# A helical minibinder against a plasmid stabilization protein

## The starting interface

The starting design was a 64-residue helical minibinder that lay with its second helix along a plasmid stabilization protein from Pseudomonadota. All outcomes rest on scoring the interfaces of predicted structures, so neither structures nor outcomes were measured.

Target sequence: MSRLELSLRARKDLQRLVDFLLPNDPEAAADTVNVIRQALTVLTHQPRIGRPAQGRLRELVIQRGNTGYVALYRVSIDLAEVEVLAIRHQRESGYHPGDL

Starting binder sequence: MSEEELKKIEKFLLKKIKELGKEIKRLAKKIANGDDGDAADKIFFAKLELKIYKQMLKKVRAEI

In silico complex, binder last:
Amino acid sequence: MSRLELSLRARKDLQRLVDFLLPNDPEAAADTVNVIRQALTVLTHQPRIGRPAQGRLRELVIQRGNTGYVALYRVSIDLAEVEVLAIRHQRESGYHPGDL
Amino acid sequence: MSEEELKKIEKFLLKKIKELGKEIKRLAKKIANGDDGDAADKIFFAKLELKIYKQMLKKVRAEI
């Protein structure tokens, strides 16, 4: 089981995501925290579950209803440590890549 | 929503806020005593949840 750490940037990102929702939809803010927290907990058991990104980084796609988030993270060589480096809202264009 | 249902939600939120406050104090003592494991990240999440529950409480009280 890997040790999880959130970088300062990742903490600021999560605060910003919550602050966006909080004034008008605190229930959505709570749900967002829960969904992200649960997804990051998966990284402690499956550190390589995210897709490869640039360099040695990986991305974990986190779904919440019709929206999503992406956590950028890295894993130590011995798989003992996972560091979450950034969290952002999933970007959407005006077109869907696939109708599911 | 009835006033009775709103007061039940208020009571639930007050309990959660109190529990989170106690947990933050417990984790802060662990860090001060050098037993800090994952305590810093746990405090971060607990403070974030506390902020959210306080906003929920504010909204519920405005409805009563």
């Amino acid at each position: 089981m890997s040790r999880l750490e959130l970088s300062l940037r990742a903490r600021k990102d999560l605060q910003r995501l919550v602050d966006f929702l909080l004034p008008n939809d605190p229930e959505a803010a709570a749900d967002t925290v829960n969904v992200i927290r649960q997804a990051l907990t998966v990284l402690t058991h499956q550190p390589r579950i995210g897709r490869p990104a640039q360099g040695r980084l990986r991305e974990l796609v986190i779904q919440r209803g019709n929206t999503g988030y992406v956590a950028l993270y890295r894993v130590s060589i011995d798989l003992a440590e996972v560091e979450v480096l950034a969290i952002r809202h999933q970007r959407e264009s005006g077109y869907h890549p696939g109708d599911l | 929503m009835s006033e009775e249902e709103l007061k039940k939600i208020e009571k639930f939120l007050l309990k959660k806020i109190k529990e989170l406050g106690k947990e933050i104090k417990r984790l802060a003592k662990k860090i001060a005593n050098g037993d800090d494991g994952d305590a810093a990240d746990k405090i971060f999440f607990a403070k974030l949840e506390l902020k959210i529950y306080k906003q929920m409480l504010k909204k519920v009280r405005a409805e009563i």

At one end of the interface, binder D41 met the target strand bearing L6. In the centre, binder F44, F45, L48 and I52 covered a largely hydrophobic surface that included target L6, L14, V18, L22 and V33. Alongside, binder E49 and K51 formed salt bridges with target R37 and D19, respectively. At the far rim, binder Q55, M56 and K59 gathered around target P26.

Each trial applied an edit to the best binder so far, termed the reference, and was compared with it.

## The rim and centre of the binding face

In trial 1, Q55L was predicted to be neutral and was not retained. The glutamine had rested against target L22 and P26, whereas leucine touched only L22, and binder F44 lost its contact with target Q15. A more hydrophobic side chain at this rim position brought no evident advantage.

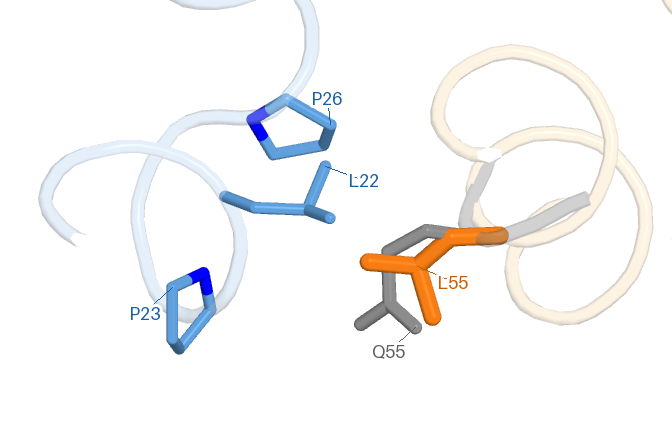
Q55L beside target L22, P23 and P26, with the old side chain in gray, the new one in orange and target residues in blue. Only one of the repeated predictions is pictured each time, with dashes for its possible hydrogen bonds; a bond that most other predictions lack is treated as absent in the text.

F44Q, in trial 2, scored far below the reference. The phenylalanine had lain among target L6, R11, L14 and Q15, while the glutamine variant could not be placed reliably on the target. A polar amide is probably a poor substitute for a broad ring that covers leucines and the aliphatic portions of neighbouring side chains.

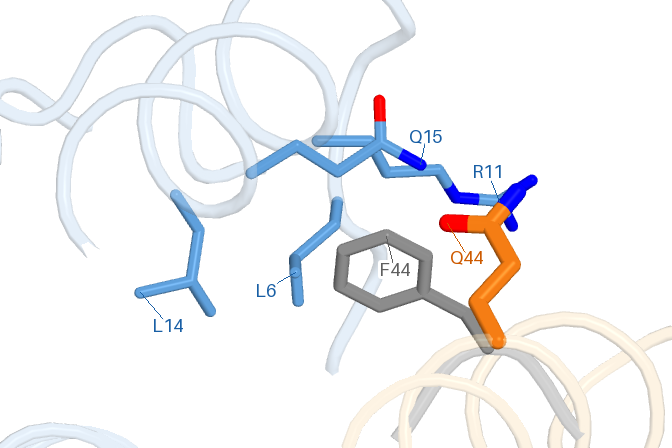
F44Q, with the variant laid onto the earlier design's pose, shown with target L6, R11, L14 and Q15.

## The strand edge and the adjoining patch

With D41L in trial 3, the modelled interface improved, and this variant became the reference. The aspartate had touched target L6, hydrogen-bonded to its backbone and formed a salt bridge with target R11. Leucine gave up the polar interactions and settled against target L4 and L6, while binder F45 lost contact with target L6. Covering the strand's leucines apparently outweighed these losses, perhaps because a carboxylate must shed water to enter an interface, which offsets much of what its bonds provide.

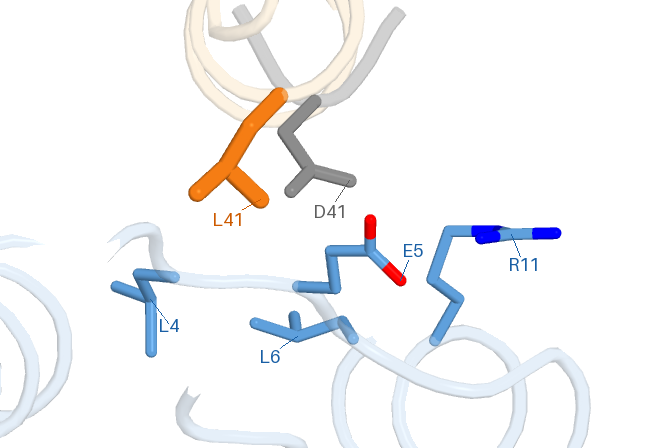
D41L shown with target L4, E5, L6 and R11.

Trial 4 introduced F44W, which ranked lower than the new reference. In that reference, phenylalanine contacted target L6, R11 and L14. Tryptophan kept R11 and L14 but exchanged L6 for Q15. Nearby, binder F45 regained target L6, and binder L48 lost target Q15. The larger ring seems to have rearranged the local packing, and together with F44Q this suggested that the site selects for shape as well as hydrophobicity.

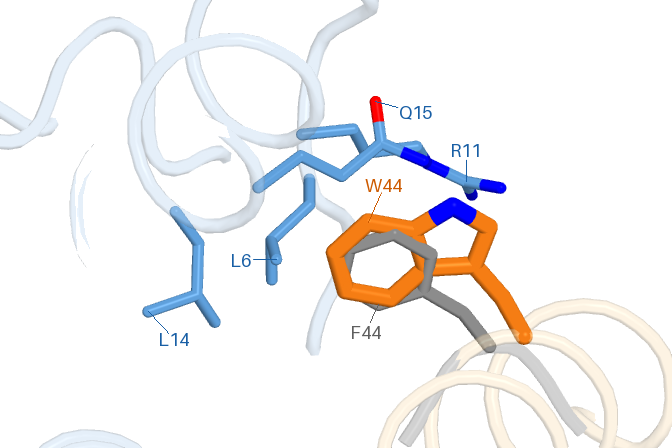
F44W shown with target L6, R11, L14 and Q15.

In trial 5, F45K was predicted to be strongly deleterious. The phenylalanine had contacted target L14, V33 and R37, and no dependable binding arrangement emerged for the lysine variant. A likely cause was the introduction of a positive charge onto a nonpolar patch next to a target arginine.

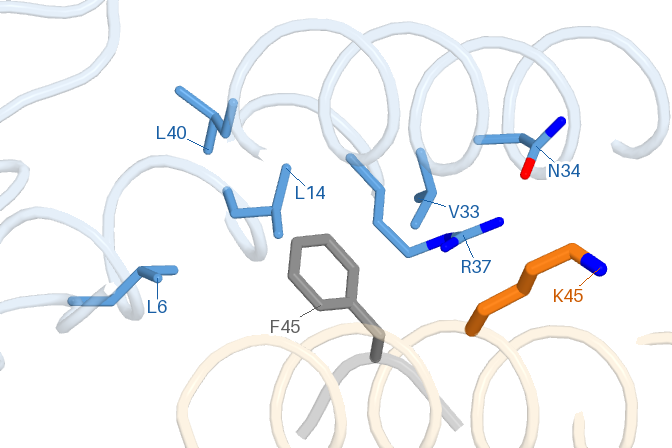
F45K shown with target L6, L14, V33, N34, R37 and L40.

The modelled interface deteriorated sharply with L48H in trial 6. Leucine had spanned target L14, Q15, V18 and V33, whereas histidine reached only Q15 and V33. The losses extended along the helix: binder F45 parted from target V33, binder Q55 parted from target P26, and the salt bridge from binder E49 to target R37 disappeared. A flat, polar ring in this central position may have disturbed the seating of the whole helix.

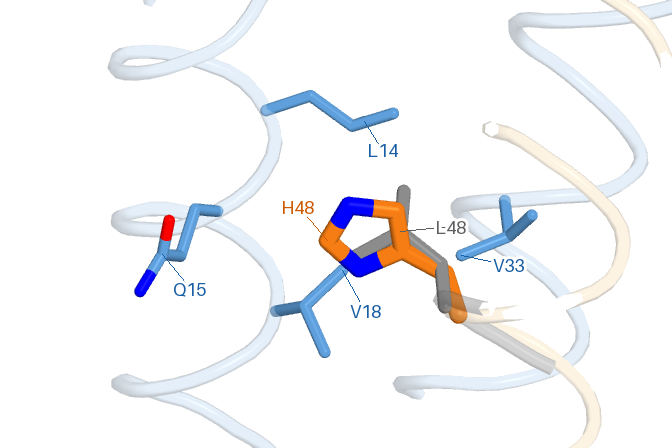
L48H shown with target L14, Q15, V18 and V33.

L41V, in trial 7, ranked about level with the reference, so leucine stayed. Valine preserved the contacts with target L4 and L6 and added target E5. Elsewhere, binder I52 gained target V33 and binder L48 lost target L14. Either aliphatic side chain appeared sufficient to cover the strand, consistent with a hydrophobic explanation for the earlier gain over aspartate.

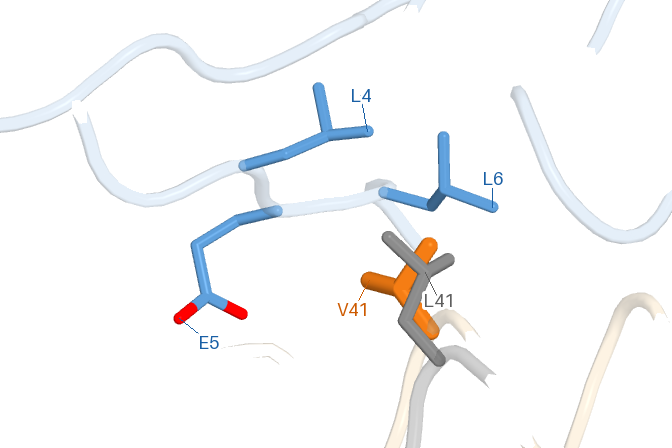
L41V shown with target L4, E5 and L6.

In trial 8, F45H was computed to be highly unfavorable. Of the phenylalanine's partners, target L14, V33 and R37, histidine retained only the arginine. An aromatic ring alone was therefore not enough, and the smaller, more polar imidazole presumably left the hydrophobic part of the site poorly covered.

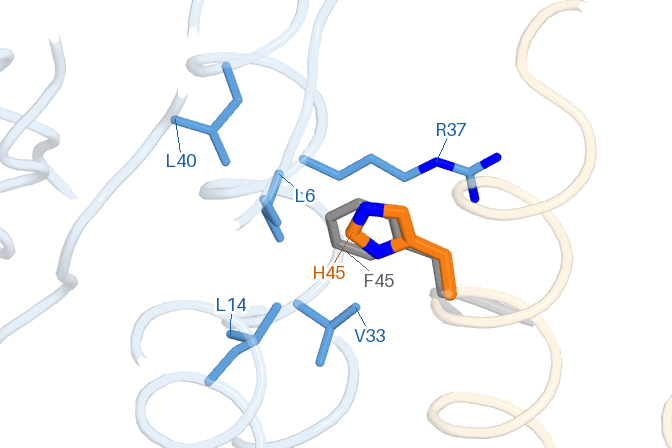
F45H shown with target L6, L14, V33, R37 and L40.

## The surface from target V18 to P26

Q55I made no appreciable difference to the ranking in trial 9 and was not adopted. Like leucine before it, isoleucine kept the glutamine's contact with target L22 and lost that with target P26. The agreement between these edits suggested that position 55 was fairly indifferent to the choice between an amide and an aliphatic group.

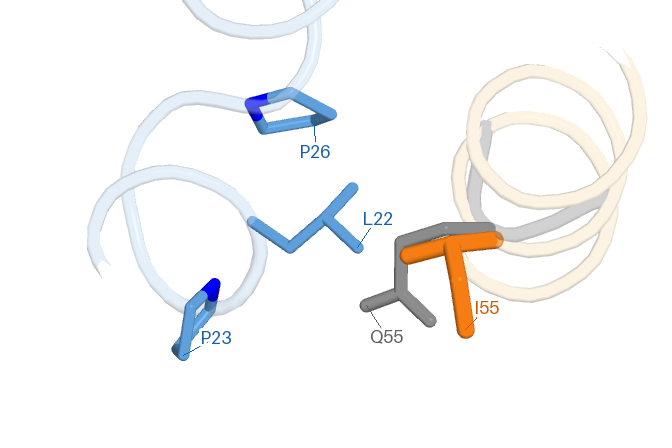
Q55I shown with target L22, P23 and P26.

Trial 10 tested L48I, which was predicted to be neutral, leaving the reference unchanged. Isoleucine lost the leucine's contact with target Q15 but still met target L14, V18 and V33. Histidine had kept Q15 while losing L14 and V18, so the comparison pointed to the nonpolar partners as the ones that mattered here.

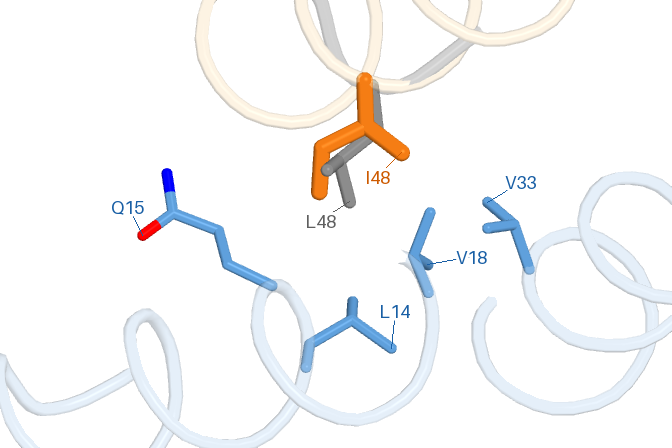
L48I shown with target L14, Q15, V18 and V33.

In trial 11, M56W scored above the reference and was carried forward together with D41L. Tryptophan lay against target P26 and E27, just as methionine had. Binder F45 recovered target L6, while binder I52 and Q55 both lost target P26. These contacts do not by themselves explain the gain. One possibility is that the broad indole covered the proline more fully, since aromatic faces often stack well against proline rings.

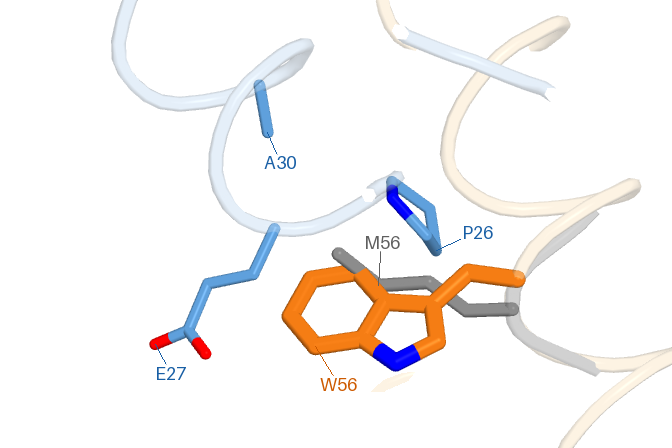
M56W shown with target P26, E27 and A30.

W56N, in trial 12, ranked far lower than this reference. Asparagine still touched target P26 but no longer reached target E27, and a new contact between binder F44 and target Q15 did not compensate. Across methionine, tryptophan and asparagine, the results were consistent with a preference for a large side chain with ample nonpolar surface.

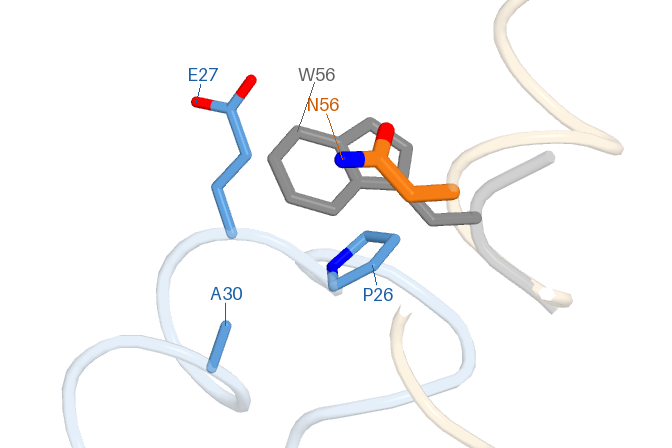
W56N shown with target P26, E27 and A30.

## The flanking lysines of helix 2

In trial 13, K51L scored about the same as the reference and was set aside. The lysine had paired with target D19 and leaned on target L22, whereas leucine only grazed target Q15. Binder Y53 gained target A30, and binder K59 lost target P26. The salt bridge thus seemed dispensable, as is common for ion pairs near solvent, although the new tyrosine contact may have offset its loss.

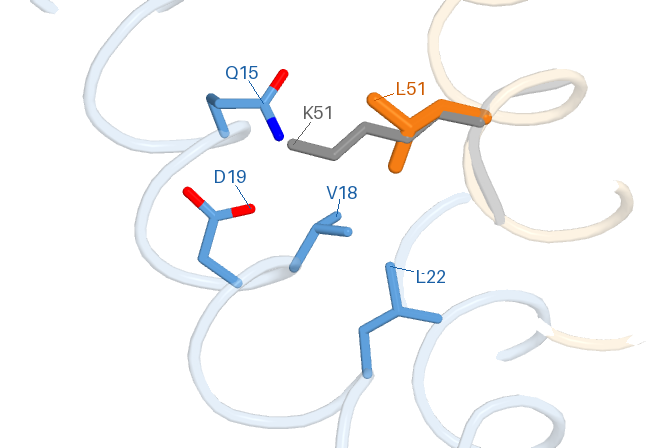
K51L shown with target Q15, V18, D19 and L22.

K51R was computed to be neutral in trial 14, and lysine was kept. Arginine maintained the salt bridge to target D19 but not the contact with target L22, while binder Y53 reached target A30 and binder K59 came to rest against target P23. Neither preserving nor removing the charge at position 51 had shifted the ranking.

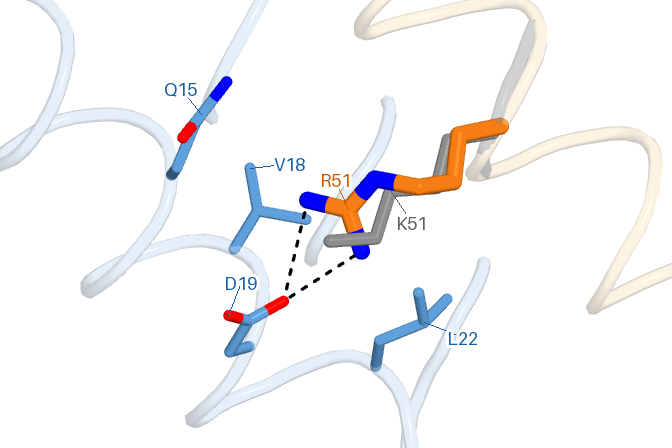
K51R shown with target Q15, V18, D19 and L22.

With K59M in trial 15, the modelled interface neither improved nor deteriorated, and the reference stood. Methionine shared the lysine's contact with target P26 but could not donate its hydrogen bond to the backbone of target P23. Binder Y53 again gained target A30. The peripheral hydrogen bond probably contributed little on balance.

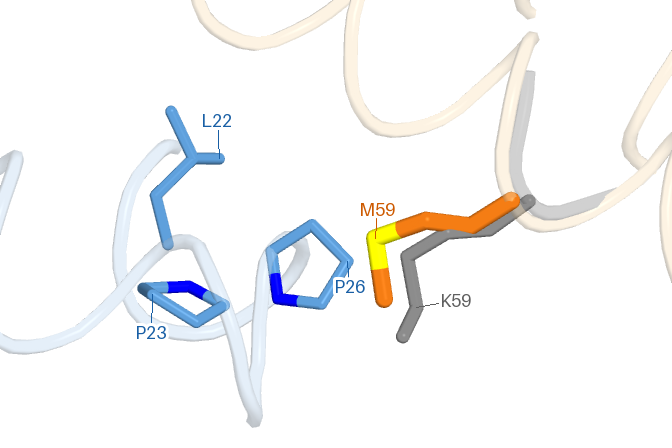
K59M shown with target L22, P23 and P26.

## Helix 1 and the central patch

I9K, in trial 16, ranked alongside the reference and was not retained. This position lay in binder helix 1, where neither isoleucine nor lysine made a persistent contact with the target. Its place outside the binding face plausibly explained why a large change in chemistry had so little effect.

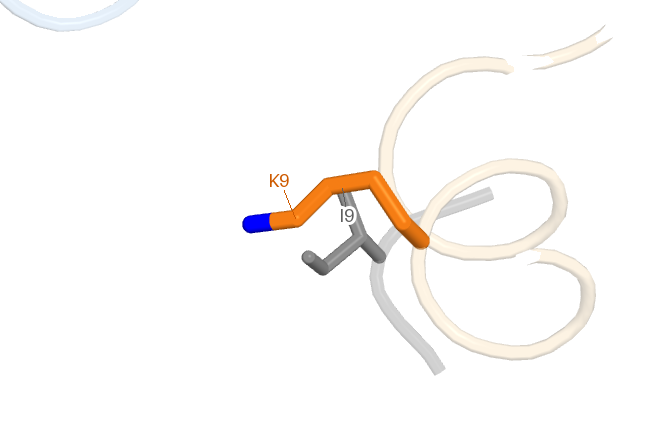
I9K, with no target residue close enough to be drawn.

In trial 17, F45D scored far below the reference. The phenylalanine had contacted target L6, L14, V33 and R37, and aspartate abandoned them all for a salt bridge with target R11. Binder L41 also shifted from target L4 and L6 to R11, and binder F44 lost target L6. At the rim, binder Q55 gained target P26 and binder W56 gained target A30. The new ion pair apparently could not replace the lost hydrophobic packing. Since lysine and histidine had also fared badly, polarity seemed a likelier problem than the sign of the charge.

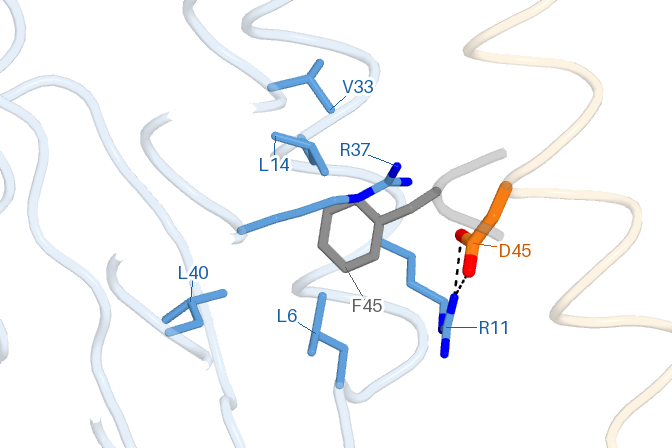
F45D shown with target L6, R11, L14, V33, R37 and L40.

## The interface as a whole

The best design overall carried D41L and M56W. It ranked higher than the starting design, and its interface was predicted with confidence.

Final binder sequence: MSEEELKKIEKFLLKKIKELGKEIKRLAKKIANGDDGDAALKIFFAKLELKIYKQWLKKVRAEI

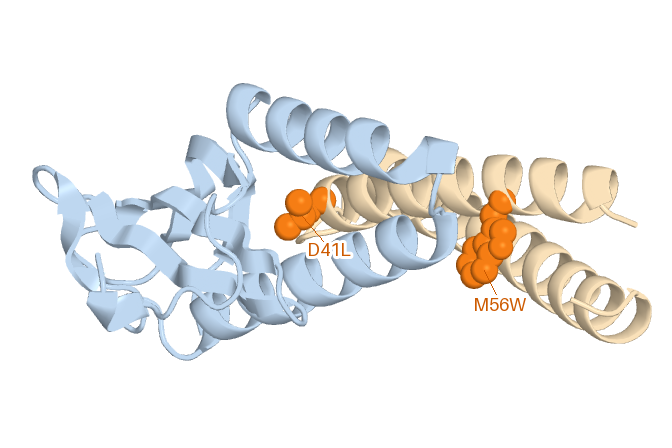
The whole final complex, with the target in pale blue, the binder in pale orange and the side chains changed by D41L and M56W as orange spheres.

The predictions favored a helix that laid a hydrophobic stripe from the target's L4 and L6, across L14, V18 and V33, to P26. Binder positions 44, 45 and 48 carried the centre, with phenylalanine preferred among the residues tried at 44 and 45, and leucine or isoleucine at 48. At the ends, they favored leucine or valine at 41 against the strand, and tryptophan at 56 against target P26 and E27. Binder I52 and E49 also contacted the target but were never edited, so their importance remained untested. Positions 51, 55 and 59, and position 9 outside the interface, tolerated the edits tried without gain.

The predictions argued against polar side chains at 44, 45 and 48, either charge at 45, the extra bulk of tryptophan at 44 and a short polar residue at 56. For this target, well-fitted nonpolar coverage was predicted to matter more than the salt bridges and hydrogen bonds tested at the edges.